Reading a nanobody interface on a DUF4279 domain-containing protein from Bacillota

One aspartate stands out at this site: it is the only charged side chain among the target residues that the starting nanobody touches, and its neighbours are mostly greasy, aromatic or neutral polar. The structures and the outcomes below are all computed; nobody has measured binding, and whether any of these designs really binds is unknown. Numbering runs sequentially along each chain as shown.

Target: MSISKIRIDFWLTGDLFEADEVSEILQIEPTKFKRKEEYPLPQTALTSWKLSTKKEECKAVCWQFEKLINLLKGKEGLIIELCEQYELTASFTVVVEMEAGNGPELVLTKDIILFIAAINAEVGFDLYID

Starting nanobody: QVQLVESGGGLVQAGGSLRLSCAASGRTFGIVAMGWFRQAPGKEREFVAVVFWSDDSTDYAHSVKGRFTISRDNAKNTVYLQMNSLKPEDTAVYYCAVARRGPAGPPDYYWGQGTQVTVSS

Computed backbone of the complex, before any changes:
């Protein structure tokens, strides 16, 4: 039986902002940034600043969340300020690759929930089940 | 994760008409827009037309406005491109595209394999 593979993406997305400015303010180099103008049809797109974990075999989503939270901890006020200044949305995507009936522990601990709420973020789950 | 199948291309005389269709299958939840792009030999892929899922509004490249009409099938994830008053300049491979939003983050684009449209003078 294969172990599930998990990646978690933290996103700051919006219409018009400079992703490099976000990196400078947060003092974090993103995994990827992309301007809406780089998409084939910019009016359907968003400018994005992404910080991701490496996709790894993992039995629990909270272990991957802790990696991101450790990088973001202490920057909650800056994230809120950026979102207000540039009208950004903060969000997490939990990407899981699993076999049917053999998934990881999907527990968001109290500390993880409190962090997500502190930055006014949403969490979405993207499940790829074989 | 989304598969797109184009059809309806072919050879047509200038002034003629063709109707392209594109059907999306697979993970089709979260479609934001579907549309058409085209690429002539030696040129970059360019926008042709788009329809937005939220309100069925449409937009067109200047070069095709008034001649091309994009529409969608309400019952299926399918779009059509009605191409009238075709010109030799319209000769290109026409690609269907879909913008699909996942649970978070910006939308991703998915592309079809393309269908050749050739307009003879």

The aspartate is D126 of the target. In the starting model, binder R27 (CDR1) forms a salt bridge with it. Binder V50 and F52 (CDR2) and Y109 (CDR3) cover target residues P40 to T44, while P103 and P106 (CDR3) reach the strands and W11. Each trial is compared with the current lead, at first this starting design.

Trial 1. Explain how R to K at position 27 with P to Q at position 107 changes binding to the target.
Prediction: It erodes binding, and the lead stays. In CDR1, K27 keeps the salt bridge to D126 and adds a hydrogen bond to the backbone of L127. In CDR3, Q107 trades packing on A45 for hydrogen bonds to T44. Binder P106 loses Y39, but the contacts do not clearly explain the drop.

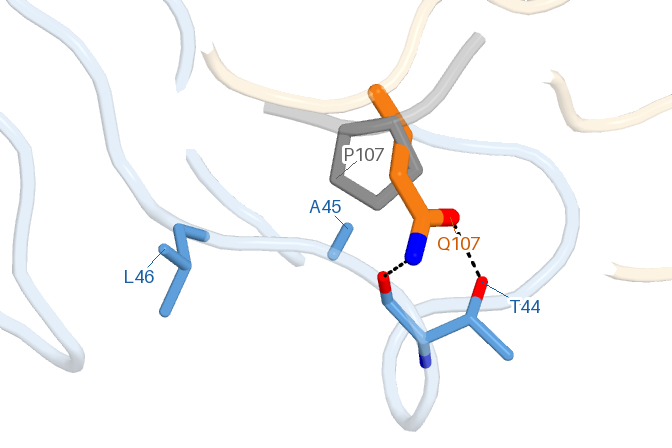
P to Q at position 107, old side chain gray and new one orange, with target residues T44, A45 and L46 in blue. Here and below, any dashes link polar atoms that lie close in one sampled model; a bond that most other predictions lack is treated as absent in the text.

Trial 2. Pick the right word for binding with D to Y at position 59 and P to R at position 103: stronger, weaker or neither?
Prediction: Much weaker; the lead is unchanged. D59 only grazed target Q43, whereas P103 in CDR3 packed on G124, F125 and D126. The model finds no trustworthy placement for the variant, so its new contacts cannot be read. Perhaps the long, charged arginine fits poorly where a compact proline sat.

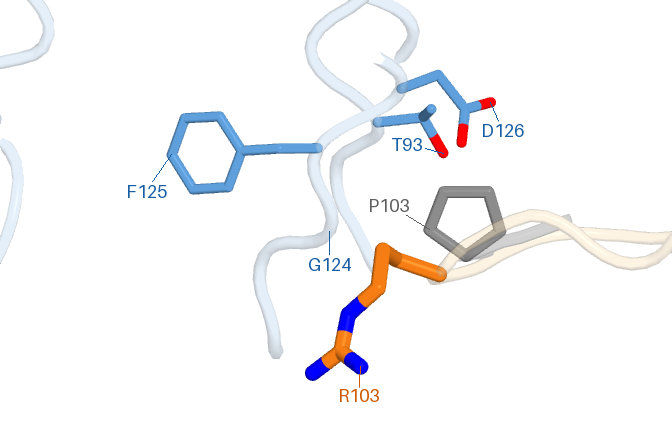
P to R at position 103, with target residues T93, G124, F125 and D126.

Trial 3. If V to D at position 50 and A to V at position 104 were the only differences from the current lead, would binding remain the same?
Prediction: No, it would decrease, so the lead stays. D50 (CDR2) still lies against target L41, as V50 did, but binder F47 loses that leucine. V104 (CDR3) gains packing on S91, E122, V123 and G124. A likely reason is that a charged aspartate suits greasy L41 badly, though the pair is not separated.

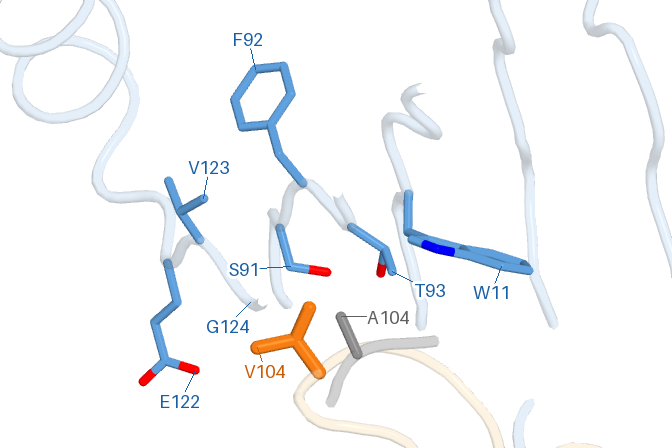
A to V at position 104, with target residues W11, S91, F92, T93, E122, V123 and G124.

Trial 4. Consider R to A at position 27 with Y to L at position 109. Does it raise, lower or preserve binding to the target?
Prediction: Preserves it, roughly, and the lead is kept. A27 gives up the salt bridge to D126. L109 packs only on P40, losing Y39, L41 and the tyrosine's hydrogen bonds to T44 and the L41 backbone. New contacts from A104 to S91 and E122 may compensate, but the contacts alone do not settle it.

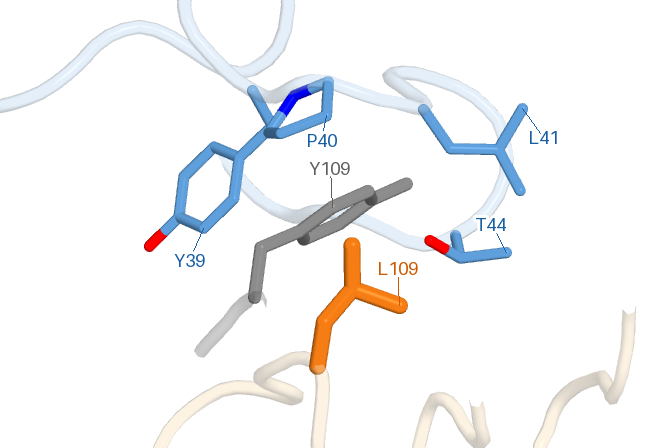
Y to L at position 109, with target residues Y39, P40, L41 and T44.

Trial 5. Explain how F to H at position 52 with G to I at position 105 changes binding to the target.
Prediction: It erodes binding badly; the lead stays. F52 (CDR2) packed on target Q43 and T44, and G105 (CDR3) lightly touched W11, T13 and S91. The variant has no reliable pose. Isoleucine's added bulk may crowd a spot where glycine fitted, but histidine could equally be at fault.

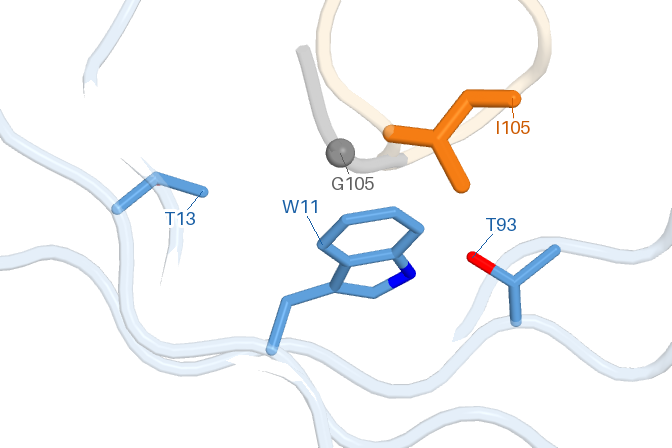
G to I at position 105, with target residues W11, T13 and T93.

Trial 6. Pick the right word for binding with F to L at position 52 and P to Y at position 103: stronger, weaker or neither?
Prediction: Neither; about equal, and the lead is kept. L52 is smaller than phenylalanine and merely grazes T44. Y103 still packs on G124, F125 and D126, as proline did, which may be why little changes.

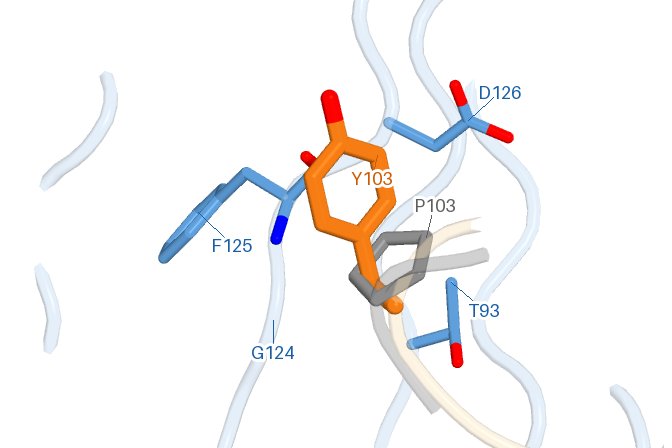
P to Y at position 103, with target residues T93, G124, F125 and D126.

Trial 7. If R to K at position 101 and Y to W at position 109 were the only differences from the current lead, would binding remain the same?
Prediction: No, it would increase, and this variant becomes the lead. Position 101 (CDR3) has no steady target contact before or after. W109 keeps Y39, P40 and L41 but drops the tyrosine's hydrogen bonds. Tryptophan's larger aromatic surface probably suits this greasy patch, although the two substitutions came together.

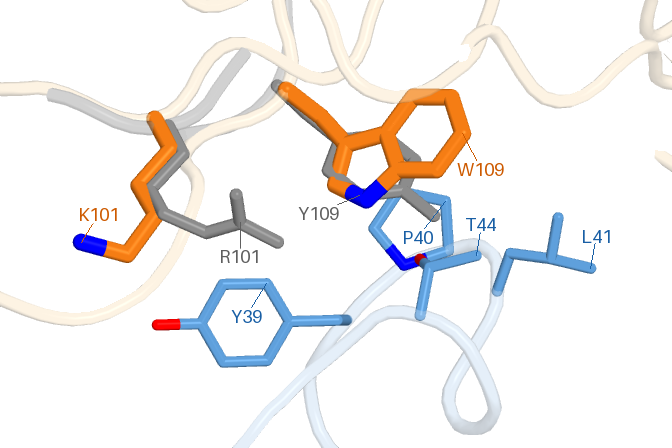
Y to W at position 109 and R to K at position 101, with target residues Y39, P40, L41 and T44.

Trial 8. Consider F to D at position 29 with P to Q at position 107. Does it raise, lower or preserve binding to the target?
Prediction: Raises it; both substitutions are carried forward. D29 (CDR1) touches nothing steadily, as F29 did, and Q107 only grazes Y39. Elsewhere, binder R100 gains a salt bridge with D126, while R27 loses its hydrogen bond to the L127 backbone. The new pairing of opposite charges may help, but neither substitution can claim the credit.

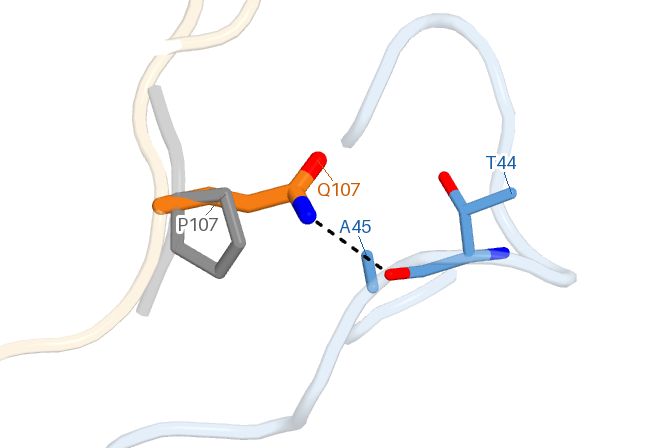
P to Q at position 107, with target residues T44 and A45.

Trial 9. Explain how W to Y at position 109 changes binding to the target.
Prediction: It erodes binding severely, so the lead keeps W109. The tryptophan packs on P40 and L41; the tyrosine packs on Y39 and P40, leaving L41. This substitution stands alone, so the loss belongs to it, probably because tyrosine offers less greasy aromatic surface.

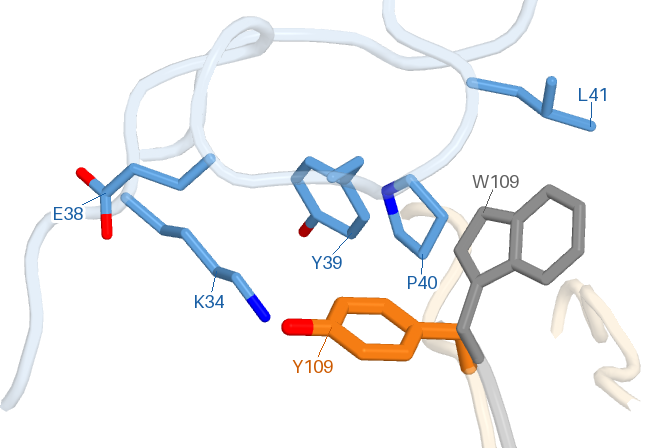
W to Y at position 109, with target residues K34, E38, Y39, P40 and L41.

Trial 10. Pick the right word for binding with D to Y at position 108: stronger, weaker or neither?
Prediction: Stronger, and Y108 joins the lead. D108 (CDR3) had no steady contact with the target; Y108 lightly touches W11. An aromatic ring is a natural neighbour for tryptophan, which may account for the gain, though the contact is slim.

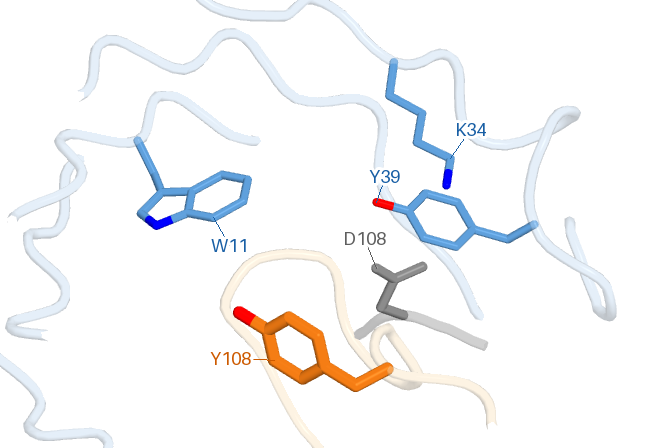
D to Y at position 108, with target residues W11, K34 and Y39.

Trial 11. If P to L at position 103 and G to K at position 105 were the only differences from the current lead, would binding remain the same?
Prediction: No, it would decrease greatly; the lead stays. In this lead P103 packs on W11, and G105 just brushes T44. The variant yields no dependable pose. Leucine is greasy too but lacks proline's rigid ring, and lysine brings bulk and charge; the trial cannot separate them.

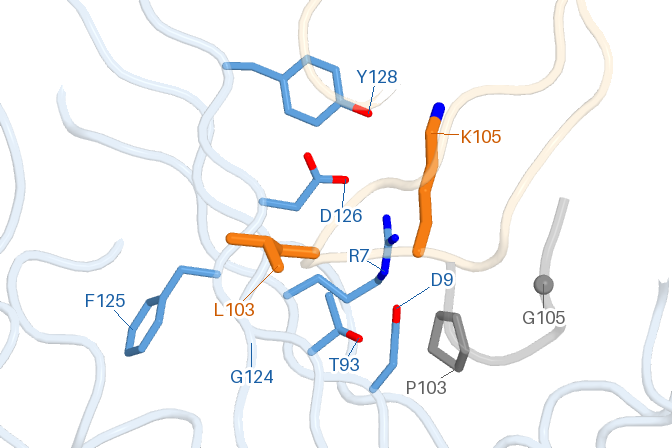
P to L at position 103 and G to K at position 105, the variant laid onto the earlier design's pose, with target residues R7, D9, T93, G124, F125, D126 and Y128.

Trial 12. Consider P to T at position 103. Does it raise, lower or preserve binding to the target?
Prediction: Lowers it, by a large margin, so P103 remains in the lead. The proline's packing on W11 is lost from view, since the model cannot place the variant with confidence. Here the substitution is alone. Threonine is more polar and has no ring to set against W11, a plausible reason for the fall.

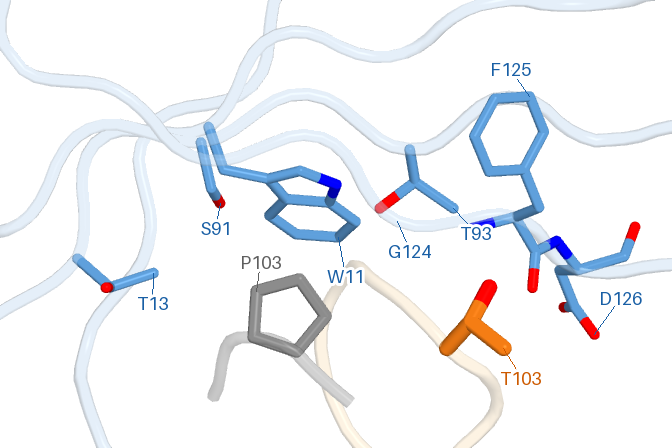
P to T at position 103, the variant laid onto the earlier design's pose, with target residues W11, T13, S91, T93, G124, F125 and D126.

Trial 13. Explain how G to N at position 105 with W to M at position 109 changes binding to the target.
Prediction: It erodes binding heavily; the lead is unchanged. G105 grazed T44 and W109 packed on P40 and L41, but the variant has no pose to trust. Methionine is greasy yet not aromatic, which may matter, though asparagine could share the blame.

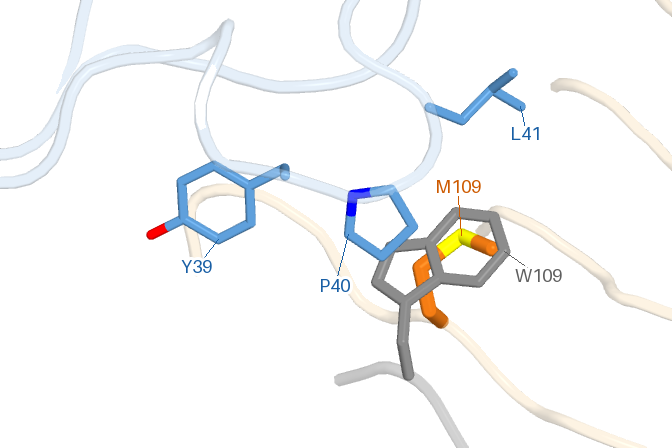
W to M at position 109, with target residues Y39, P40 and L41.

Trial 14. Pick the right word for binding with R to K at position 27 and Y to P at position 108: stronger, weaker or neither?
Prediction: Far weaker, and the lead holds. R27 had a salt bridge with D126 and both packing and a hydrogen bond on Y128; Y108 touched W11 lightly. No credible pose emerges. Since lysine keeps the positive charge, losing the aromatic tyrosine is the likelier cause, but the pair is not separated.

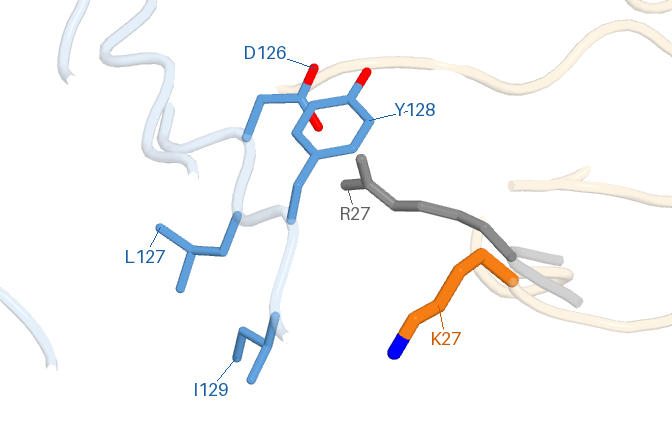
R to K at position 27, the variant laid onto the earlier design's pose, with target residues D126, L127, Y128 and I129.

Trial 15. If Q to P at position 107 were the only difference from the current lead, would binding remain the same?
Prediction: No, it would decrease sharply; Q107 stays. Glutamine packs on Y39, while proline packs on T44 and the whole pose shifts. Binder P103 leaves W11 for T93, G124 and F125, and A104 loses Y39 and its backbone hydrogen bond with L46. Proline's stiffness may not suit the loop here.

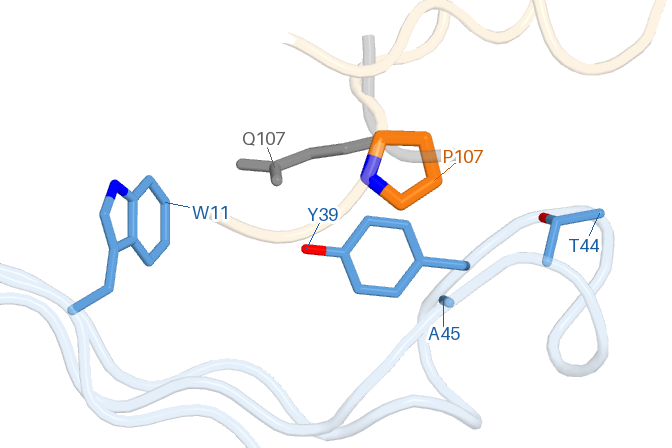
Q to P at position 107, with target residues W11, Y39, T44 and A45.

Trial 16. Consider Y to T at position 108. Does it raise, lower or preserve binding to the target?
Prediction: Lowers it greatly, so Y108 is kept. T108 has no steady contact, and the pose shifts: P103 swaps W11 for G124, F125 and D126, and A104 again loses Y39 and L46. Small threonine has no aromatic ring to offer W11, a likely reason.

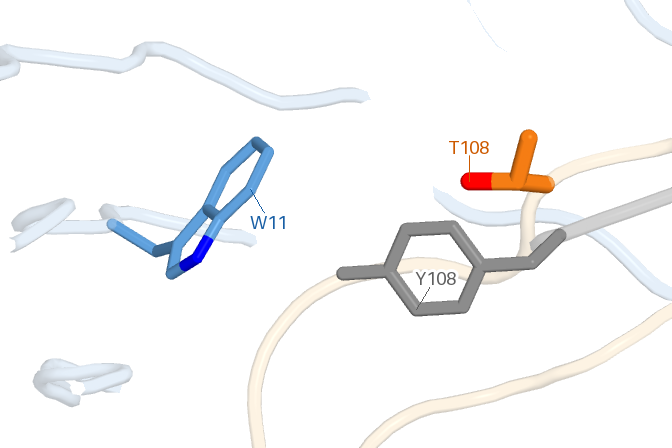
Y to T at position 108, with target residue W11.

Trial 17. Explain how R to K at position 27 with S to P at position 54 changes binding to the target.
Prediction: It boosts binding, and both substitutions enter the lead. K27 keeps the salt bridge to D126 and the packing on Y128, exchanging the Y128 hydrogen bond for one to the L127 backbone. Position 54 (CDR2) has no steady contact either way. Binder D29 now sits near D126, an unfavourable like charge, so the contacts do not fully explain the gain.

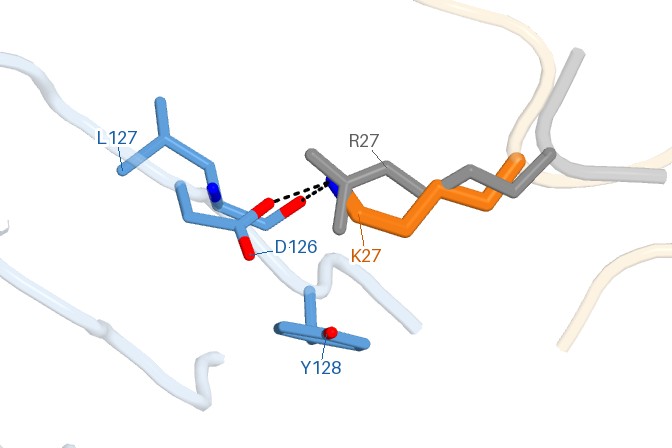
R to K at position 27, with target residues D126, L127 and Y128.

Trial 18. Pick the right word for binding with P to L at position 103 and A to L at position 104: stronger, weaker or neither?
Prediction: Much weaker; the lead stands. P103 packed on W11 with a backbone hydrogen bond to T13, and L103 has no steady contact. A104 packed on Y39 and L46; L104 moves to S91, E122, V123 and G124 as the pose shifts. Leucine's bulk at 104 may displace the loop, but the two changes are not isolated.

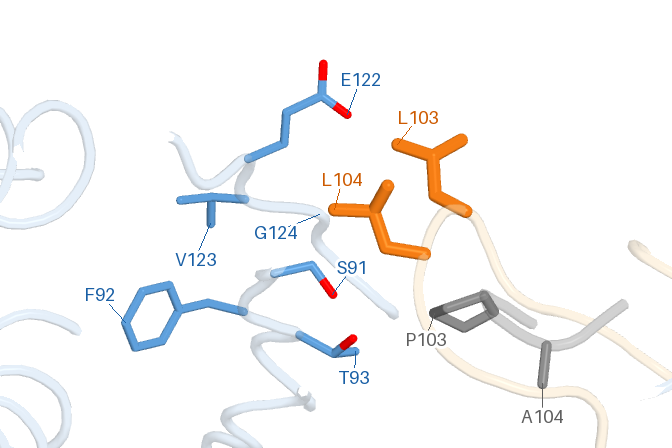
A to L at position 104 and P to L at position 103, the old binder laid onto the new pose, with target residues S91, F92, T93, E122, V123 and G124.

The overall best is the lead formed in trial 17: QVQLVESGGGLVQAGGSLRLSCAASGKTDGIVAMGWFRQAPGKEREFVAVVFWPDDSTDYAHSVKGRFTISRDNAKNTVYLQMNSLKPEDTAVYYCAVARKGPAGPQYWYWGQGTQVTVSS

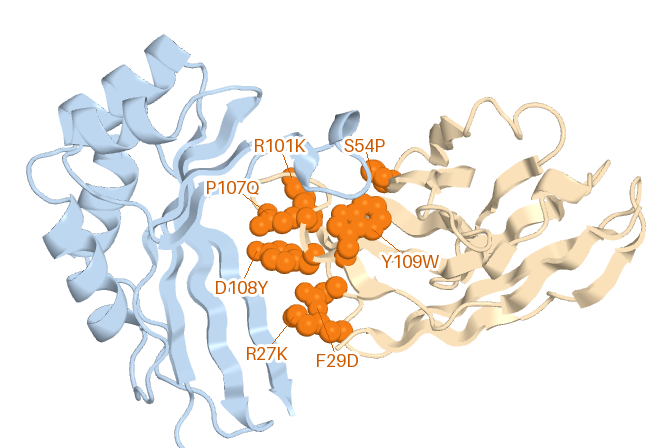
The whole final complex, target pale blue and binder pale orange, with side chains that differ from the start as orange spheres.

This design is predicted to bind far better than the start, and its modelled interface is confident. It differs at positions 27, 29, 54, 101, 107, 108 and 109.

What does this target want from a binder? The predictions favor a large aromatic at 109 over P40 and L41: tryptophan beat tyrosine when tested alone. They favor tyrosine at 108 near W11, where threonine alone fared far worse. P103 should stay against W11 in the final pose, since threonine alone was costly, although tyrosine was tolerated in an earlier pose alongside another change. Q107 suits the later lead, where proline alone was costly.

Positive charge near D126 looks sensible: K27 and R100 both supply it. Its value is uncertain, because losing R27 cost little when Y109 also changed. Small residues look safest at 104 and 105, where every larger one tried came in a losing variant, always with a partner. Greasy V50 and F52 fit L41 and T44; aspartate at 50 and histidine at 52 are best avoided, with the same doubt, while leucine at 52 was roughly neutral in company. F37, F47 and W111 also pack on P40 or L41, but were never varied.